Client: How can an antibody grip a site where hydrophobic strands lie beside acidic loops? The target is a DUF2195 domain-containing protein from Agrobacterium.

Target sequence: MSRCRLGQMLFLLTLGSSSPSFAQTANSGSRNIQAAIMLDEVAAPVLGTAMCRVNEECDVISNAEPRIKLSITLNQQDGELGTMVIECSADCSFVSGRSRVSLQNQRSFEIFDGAERGEIKLVLKPRRKIGDVFLIVR

Starting antibody Fv: VH: QVQLVQSGAEVKKPGASVKVSCKAFGYISSLLVIHWVRQAPGQGLEWVGWILFDLGLTRYAQKFQGRVTMTRDTSISTAYMELSRLRSDDTAVYYCAREGNSGSGNLDSWGQGTMVTVSS VL: DIQMTQSPSSVSASVGDRVTIACQASQYINTYLNWYQQRPGKAPQLLIYAASSLHSGVPSRFSGSGSGTDFTLTINSLQPEDFATYYCQQSYSKPTTFGGGTKLEIK

In silico complex, binder last:
């Protein structure tokens, strides 16, 4: 029998409690997400649109040439709209060096050549900015 | 299908400005990118720039940087191209064209063109 | 800038002929090559995108091929309405650029 401290007893008094706060999103609708990826060296933006449901991974851009995939997972937690992931044929990343970013209220994201792979690099080189991602969330 | 309708022909003096409009009609299921392409009499096609209609973001050909401004009015689904300090070699038909959704950068719908004549 | 060179600059042909128009890019553009038809006094119209994909509503007698730097538009069994000027366009790098055009005239 695992022991519980008495100082947290107020969490143990809710008997017929409903699901966690995410249960109130069981009737949530979908959002129209539109995206433009503007690569600095490419003549025209890469565009996509999708109707994205909360808590489901949603491919907004799935482009074969250039190979670019932009995926969004929406959520309804306070202060966080969701997560965005970018995949490029020649690895790419957001300003953090990762290919994943939290959306919150940001709608414009710089993208860079290369991505961190979790290994220590022997030579540090600045990653070159290759473009931008722009979102419209409706 | 998107249909593009442009403003009428214009005659201008050197040094003046011209503003051409391009109204979009029809169902738009994705972001709208409007390109401007010109064609001097008897000549080929020359890209001027594009506007990402929904966000107002623009890119211009270097040749026109500093003389061209592209804008839009989302309430009437209309894009504009303004070219300033006109010269006689700006005489051309100016087309607006929509970028297709294939990701190939193709222009799949074209306006009828606007003749701009610059003469002294 | 990527230069697009079309050849021939003009061609005379008869109804029913097969015509081939070439377009060469000054550098690698993958398959980012589009073809347009412009009839006299009209706006250009998209024929082929991504080098070989036929645009909706375009007759099957039109076809495109190529990748890299060398591209071809082929018109099989030429029709009276095909007498026009044809342009290629690269959409690979900024600025997008067009070929000089190929005028197809009736013989």
């Amino acid at each position: 029998m695992s022991r519980c401290r008495l100082g947290q007893m107020l969490f143990l008094l809710t008997l017929g409690s409903s699901s966690p706060s995410f249960a109130q999103t069981a009737n949530s609708g979908s959002r129209n997400i539109q995206a433009a990826i503007m690569l600095d060296e490419v003549a025209a933006p890469v565009l996509g649109t999708a109707m994205c449901r909360v808590n489901e991974e949603c491919d907004v851009i799935s482009n074969a040439e250039p190979r670019i995939k932009l995926s969004i997972t929406l959520n309804q937690q306070d202060g966080e709209l969701g997560t965005m992931v970018i995949e490029c044929s020649a690895d790419c990343s957001f300003v953090s060096g990762r290919s994943r970013v939290s959306l919150q209220n940001q709608r414009s994201f710089e993208i860079f050549d290369g991505a961190e792979r979790g290994e220590i690099k022997l030579v540090l080189k600045p990653r070159r900015k290759i473009g931008d991602v722009f979102l419209i969330v409706r | 299908q998107v249909q593009l309708v442009q403003s009428g022909a214009e005659v201008k003096k050197p040094g003046a400005s011209v503003k051409v409009s391009c109204k979009a009609f029809g169902y738009i299921s994705s972001l709208l990118v409007i390109h401007w392409v010109r064609q001097a009499p008897g000549q080929g096609l020359e890209w001027v720039g594009w506007i990402l209609f929904d966000l107002g973001l623009t890119r211009y050909a270097q040749k026109f940087q500093g003389r061209v401004t592209m804008t839009r009015d989302t309430s009437i689904s209309t894009a504009y191209m303004e070219l300033s300090r006109l010269r006689s070699d700006d005489t051309a038909v100016y087309y607006c064209a929509r970028e297709g959704n294939s990701g190939s950068g193709n222009l799949d719908s074209w306006g009828q063109g606007t003749m701009v004549t610059v003469s002294s | 800038d990527i230069q697009m060179t079309q050849s021939p600059s003009s061609v005379s042909a008869s109804v029913g002929d097969r015509v081939t128009i070439a377009c060469q890019a000054s550098q690698y553009i993958n398959t980012y090559l589009n073809w347009y038809q412009q009839r006299p006094g009209k706006a250009p119209q998209l024929l082929i995108y991504a080098a070989s994909s036929l645009h909706s509503g375009v007759p099957s007698r039109f076809s495109g091929s190529g990748s890299g730097t060398d591209f071809t538009l082929t018109i099989n069994s030429l029709q009276p309405e095909d007498f026009a000027t044809y342009y290629c366009q690269q959409s690979y790098s900024k600025p997008t650029t067009f070929g000089g055009g190929t005028k197809l005239e009736i013989k």

Consultant: It has to cover nonpolar surface while accommodating nearby charges and backbone groups. Initially, heavy Leu31, Trp50, Leu55 and Leu57 lie against the strands, while light Asn30 and Tyr32 meet target Glu65. Numbering is sequential along each chain. All structures and binding effects here are model predictions, and experiments might disagree. Each trial is compared with the template, the best design so far.

Client: What does light Ser93→Asp do in CDR-L3?

Consultant: It is predicted to impair binding severely. Serine grazes target Glu41 and Ala43, while the variant cannot be placed reliably. Repulsion from this acidic loop is a plausible cause.

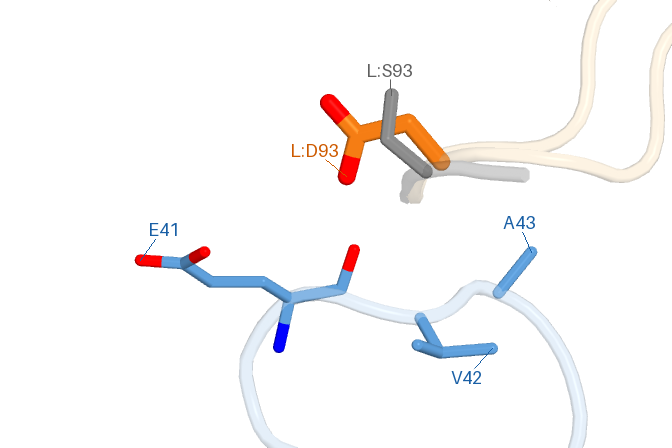
Light Ser93→Asp near target Glu41, Val42 and Ala43, with the old side chain gray, the new one orange and target residues blue. Throughout, dashed lines are the polar contacts of just the one model drawn; some don't hold up in repeat predictions, and the text doesn't count them.

Client: And heavy Leu31→Glu in CDR-H1?

Consultant: On this template, the swap is predicted to be very damaging. Leucine rests against target Gln34, Ala35, Ala36 and Leu47, and no dependable pose emerges with glutamate. This design may rely on leucine to cover that largely nonpolar patch.

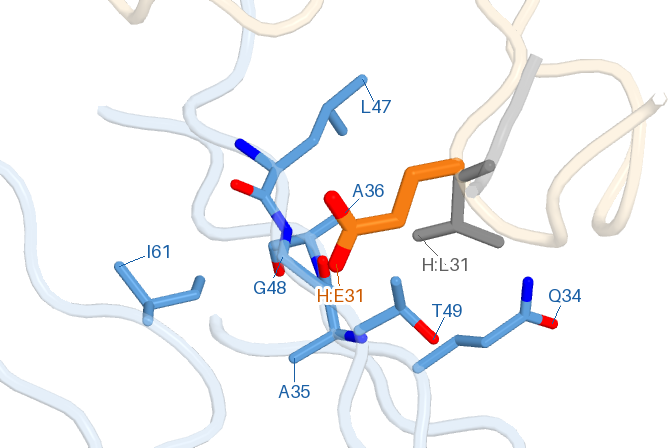
Heavy Leu31→Glu laid onto the template's pose, near target Gln34, Ala35, Ala36 and Leu47.

Client: What about light Tyr92→Asn in CDR-L3?

Consultant: It is predicted to be tolerated, without benefit, so the template stays. Tyrosine only skims target Glu41, Val42 and Ala43, and asparagine still skims the latter two. The ring appears to contribute little.

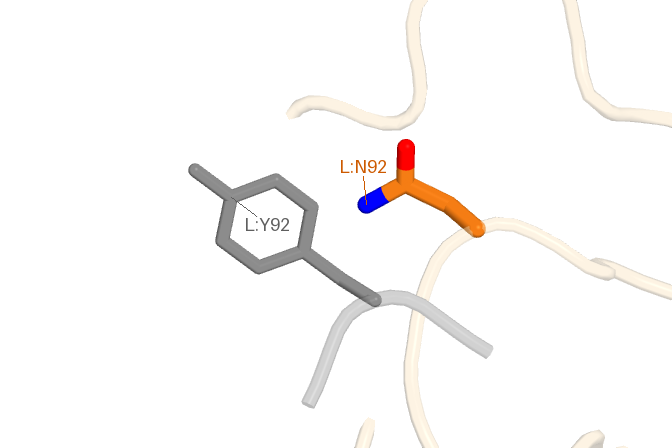
Close-up of light Tyr92→Asn.

Client: How does heavy Leu57→Val fare in CDR-H2?

Consultant: Predicted binding is about unchanged. The shorter valine still meets target Met38 and Phe134. New contacts elsewhere, including a salt bridge from heavy Arg59 to target Asp132, bring no net advantage, so leucine remains.

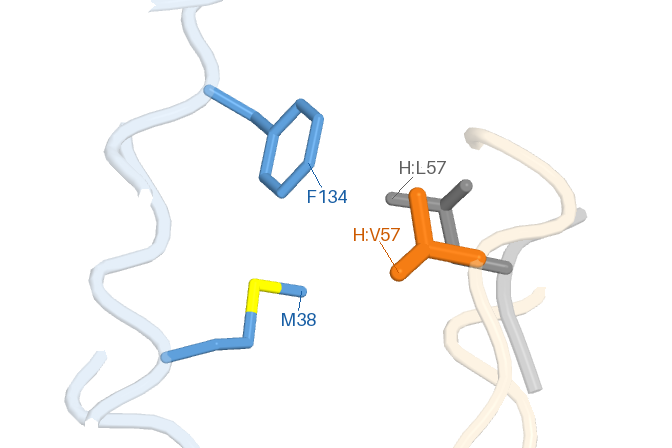
Heavy Leu57→Val beside target Met38 and Phe134.

Client: And a ring there, heavy Leu57→Phe?

Consultant: This too is predicted to be tolerated, and is not kept. Phenylalanine retains target Phe134 but loses Met38, while hydrogen bonds appear elsewhere, to target Gln34 and Asn63. The position seems to accept hydrophobic side chains of several sizes.

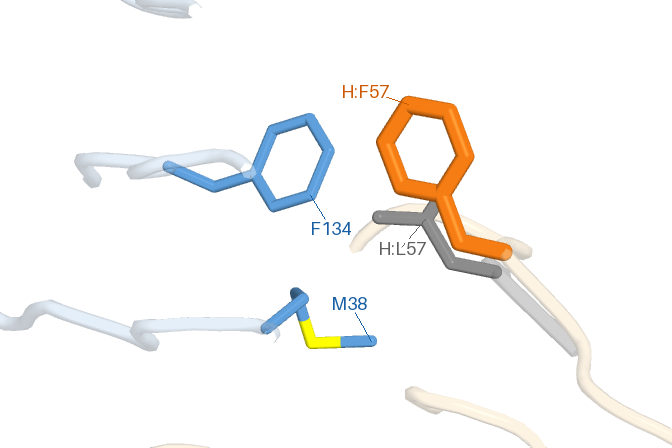
Heavy Leu57→Phe beside target Met38 and Phe134.

Client: What follows from heavy Arg59→Phe, also in CDR-H2?

Consultant: The swap is predicted to impair binding. Arginine brushes target Met38, and the variant has no trustworthy pose to inspect. Losing a positive charge near an acidic loop may matter, though that slight contact does not explain the result.

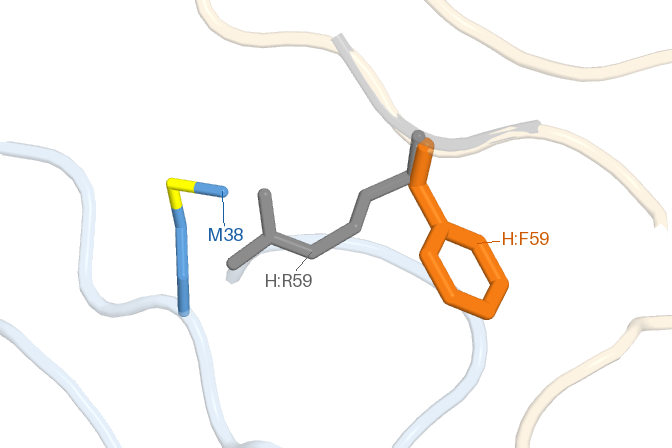
Heavy Arg59→Phe laid onto the template's pose, near target Met38.

Client: What happens with light Asn30→Asp in CDR-L1?

Consultant: It is predicted to be damaging. Asparagine hydrogen-bonds to target Glu65; with aspartate, the antibody's placement is uncertain. Replacing an amide donor with a carboxylate probably removes that bond and sets like charges together.

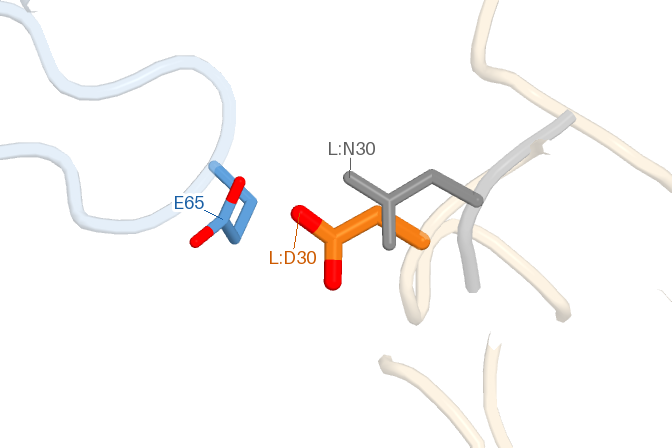
Light Asn30→Asp beside target Glu65.

Client: And light Tyr32→Phe in the same loop?

Consultant: This swap is predicted to improve binding and enters the template. The ring stays against target Glu65, although the hydrogen bond to that residue's backbone goes. Meanwhile, light Lys94 gains a backbone-to-backbone bond with target Glu41. Removing the hydroxyl may let the light chain settle more favorably.

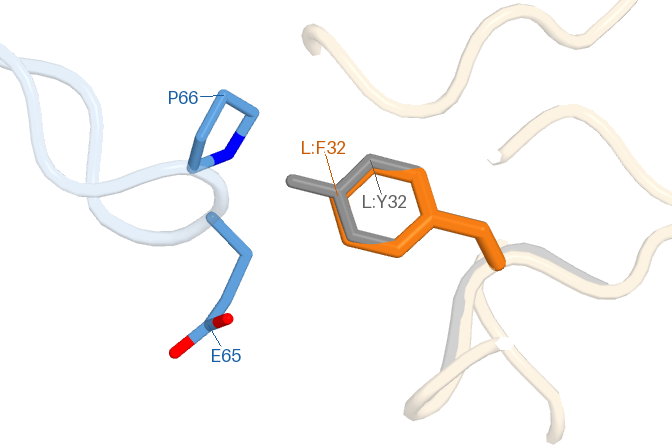
Light Tyr32→Phe near target Glu65 and Pro66.

Client: What does heavy Leu55→Phe do in CDR-H2?

Consultant: It is predicted to be highly advantageous, and is carried forward. Leucine reaches target Phe134 and Ile136; phenylalanine keeps both and adds Gln34, Ala35, Ala36 and Leu135. The broad ring spans two strands, probably burying more nonpolar surface. Nearby, heavy Leu52 meets target Leu47 and heavy Asp54 hydrogen-bonds to target Gln34, although heavy Arg59 loses a salt bridge with target Asp40.

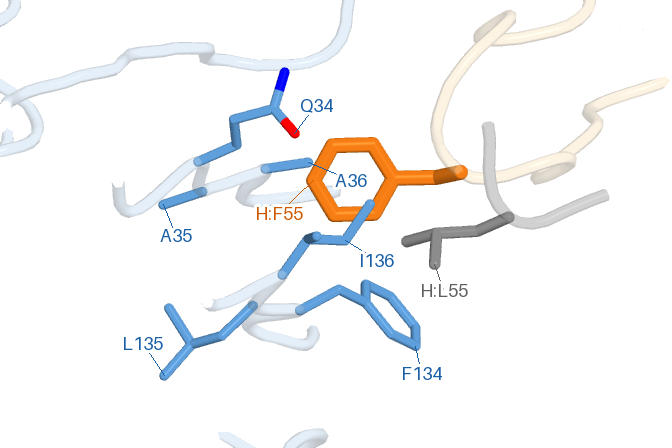
Heavy Leu55→Phe among target Gln34, Ala35, Ala36, Phe134, Leu135 and Ile136.

Client: How about light Ser91→Gly in CDR-L3?

Consultant: Binding is predicted to be impaired, so serine stays. Either residue makes only glancing contact with target Ala43, but neighboring light Tyr92 loses its backbone bond to that alanine. Glycine's flexibility may loosen the loop that presents it.

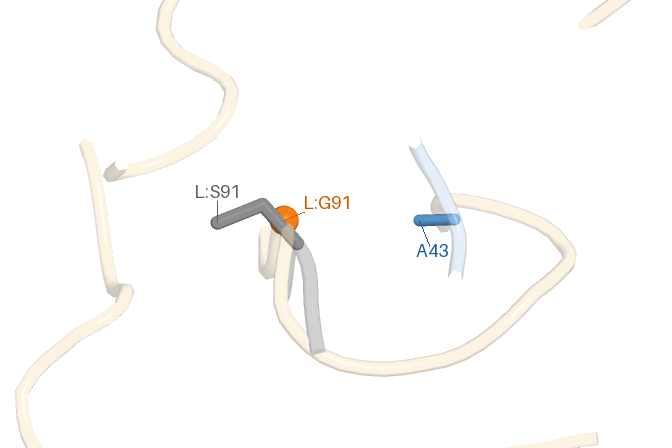
Light Ser91→Gly near target Ala43.

Client: What does heavy Leu31→Glu do on the present template?

Consultant: Here it is predicted to improve binding, and it is kept. Leucine now contacts only target Gln34 and Leu47. Glutamate retains Leu47, while heavy Ser30 settles against target Gln34 and gains hydrogen bonds to it and to Thr49. The reversal may arise because heavy Phe55 now covers target Ala35 and Ala36, freeing position 31 from that job. However, light Phe32 also distinguishes the two backgrounds.

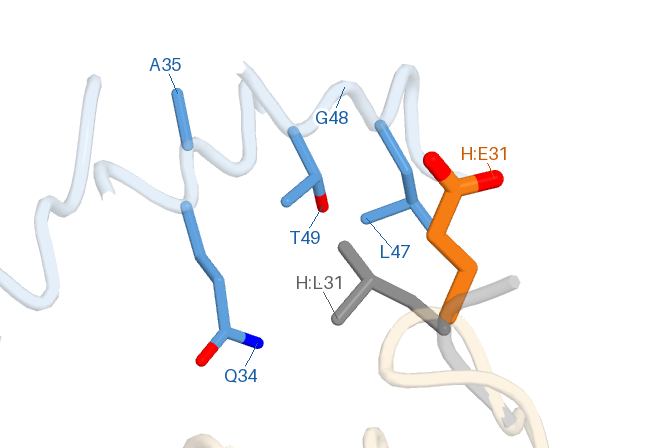
Heavy Leu31→Glu near target Gln34, Leu47, Gly48 and Thr49.

Client: And heavy Glu99→Ala in CDR-H3?

Consultant: Alanine is predicted to be advantageous and joins the template. Glutamate lies at the fringe of target Ala44 and Pro45, whereas alanine makes no lasting contact. Removing a charge beside nonpolar residues may let its neighbors fit better: heavy Val33 now meets target Pro45, heavy Leu52 meets target Met38, and heavy Glu31 hydrogen-bonds to target Thr49. In exchange, heavy Ser30 loses its packing against target Gln34, and heavy Arg59 its bond to the backbone of target Leu39.

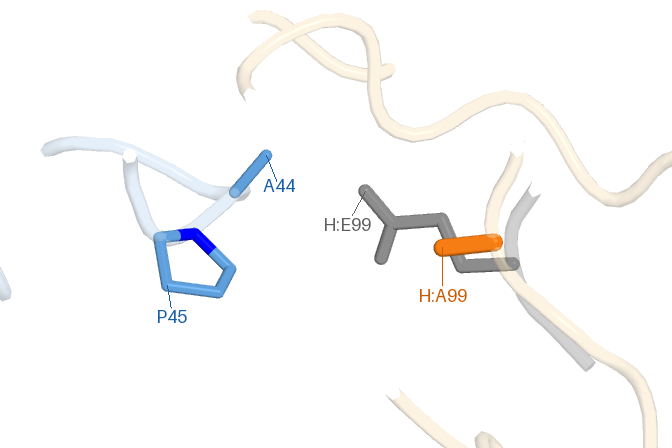
Heavy Glu99→Ala near target Ala44 and Pro45.

Client: What about heavy Glu31→Trp?

Consultant: That is predicted to impair binding greatly, so glutamate stays. Tryptophan keeps contact with target Leu47 and Gly48 and adds Gln34, but forfeits glutamate's hydrogen bonds to Thr49. Heavy Ser30 also loses its hydrogen bonds, and heavy Val33 leaves target Pro45. The bulky ring seems to disrupt this polar network, and a restored bond from heavy Arg59 to target Leu39 does not compensate.

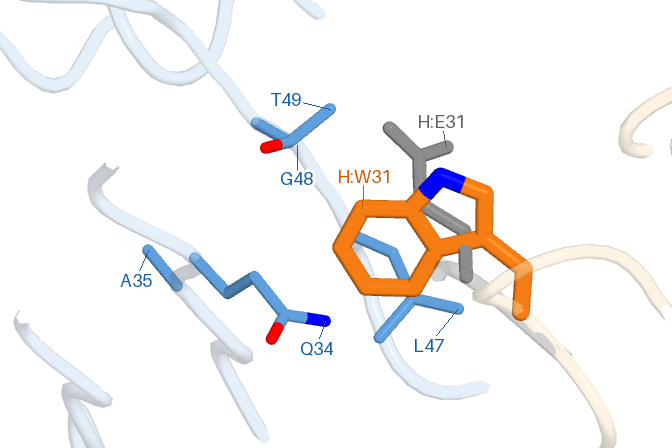
Heavy Glu31→Trp near target Gln34, Leu47, Gly48 and Thr49.

Client: How does light Phe32→His fare?

Consultant: It is predicted to be tolerated, leaving the template as it is. Histidine lies against target Glu65 as phenylalanine does, suggesting that either ring, both shorter than tyrosine, suits this spot.

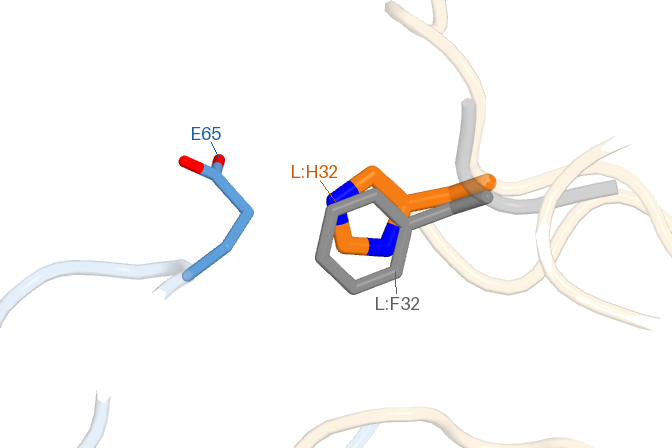
Light Phe32→His beside target Glu65.

Client: And light Tyr92→Leu?

Consultant: The predicted effect is neutral, and tyrosine remains. Both residues bond to target Ala43 backbone to backbone, which may explain why the side chain matters little.

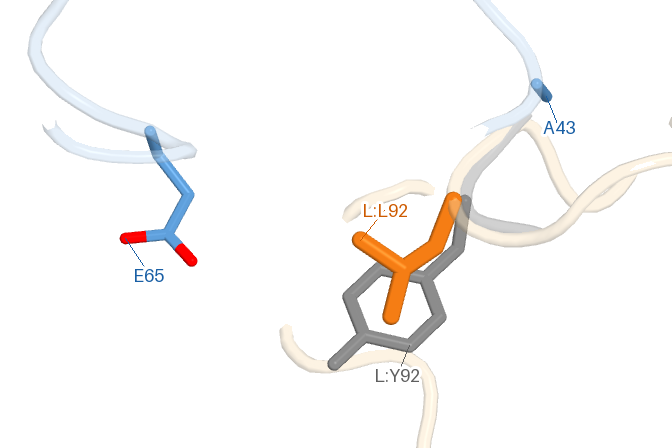
Light Tyr92→Leu near target Ala43 and Glu65.

Client: Which design is best overall?

Consultant: The one combining light Tyr32→Phe with heavy Leu55→Phe, Leu31→Glu and Glu99→Ala. It is predicted to bind far better than the start, with a confidently modelled interface.

Its sequence: VH: QVQLVQSGAEVKKPGASVKVSCKAFGYISSELVIHWVRQAPGQGLEWVGWILFDFGLTRYAQKFQGRVTMTRDTSISTAYMELSRLRSDDTAVYYCARAGNSGSGNLDSWGQGTMVTVSS VL: DIQMTQSPSSVSASVGDRVTIACQASQYINTFLNWYQQRPGKAPQLLIYAASSLHSGVPSRFSGSGSGTDFTLTINSLQPEDFATYYCQQSYSKPTTFGGGTKLEIK

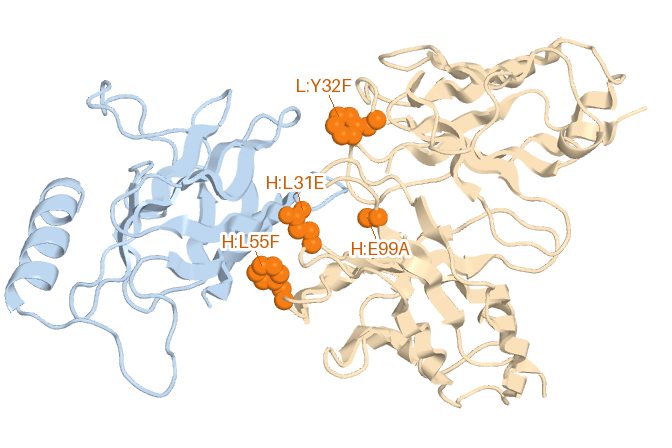
The whole final complex, with the target pale blue, the binder pale orange and side chains that differ from the start as orange spheres.

Client: So what does this target want from a binder?

Consultant: The predictions favor a hydrophobic center edged with hydrogen bonds. A phenyl ring at heavy 55 spans the target strands bearing Ala35 and Phe134. Heavy Trp50 and Leu52 cover target Met38 and Pro45, while heavy 57 accepts valine, leucine or phenylalanine. Heavy Ser30 and Glu31 bond to target Thr49, though glutamate is favored only with both phenylalanine swaps present. Heavy 99 does better small and uncharged.

Backbone bonds secure the target's loop, linking heavy Gly103 to Pro45, light Tyr92 to Ala43 and light Lys94 to Glu41. Light 32 suits phenylalanine or histidine against target Glu65.

The predictions argue against aspartate at light 30 or 93, near the target's glutamates, and against glycine at light 91, tryptophan at heavy 31 or phenylalanine in place of heavy Arg59.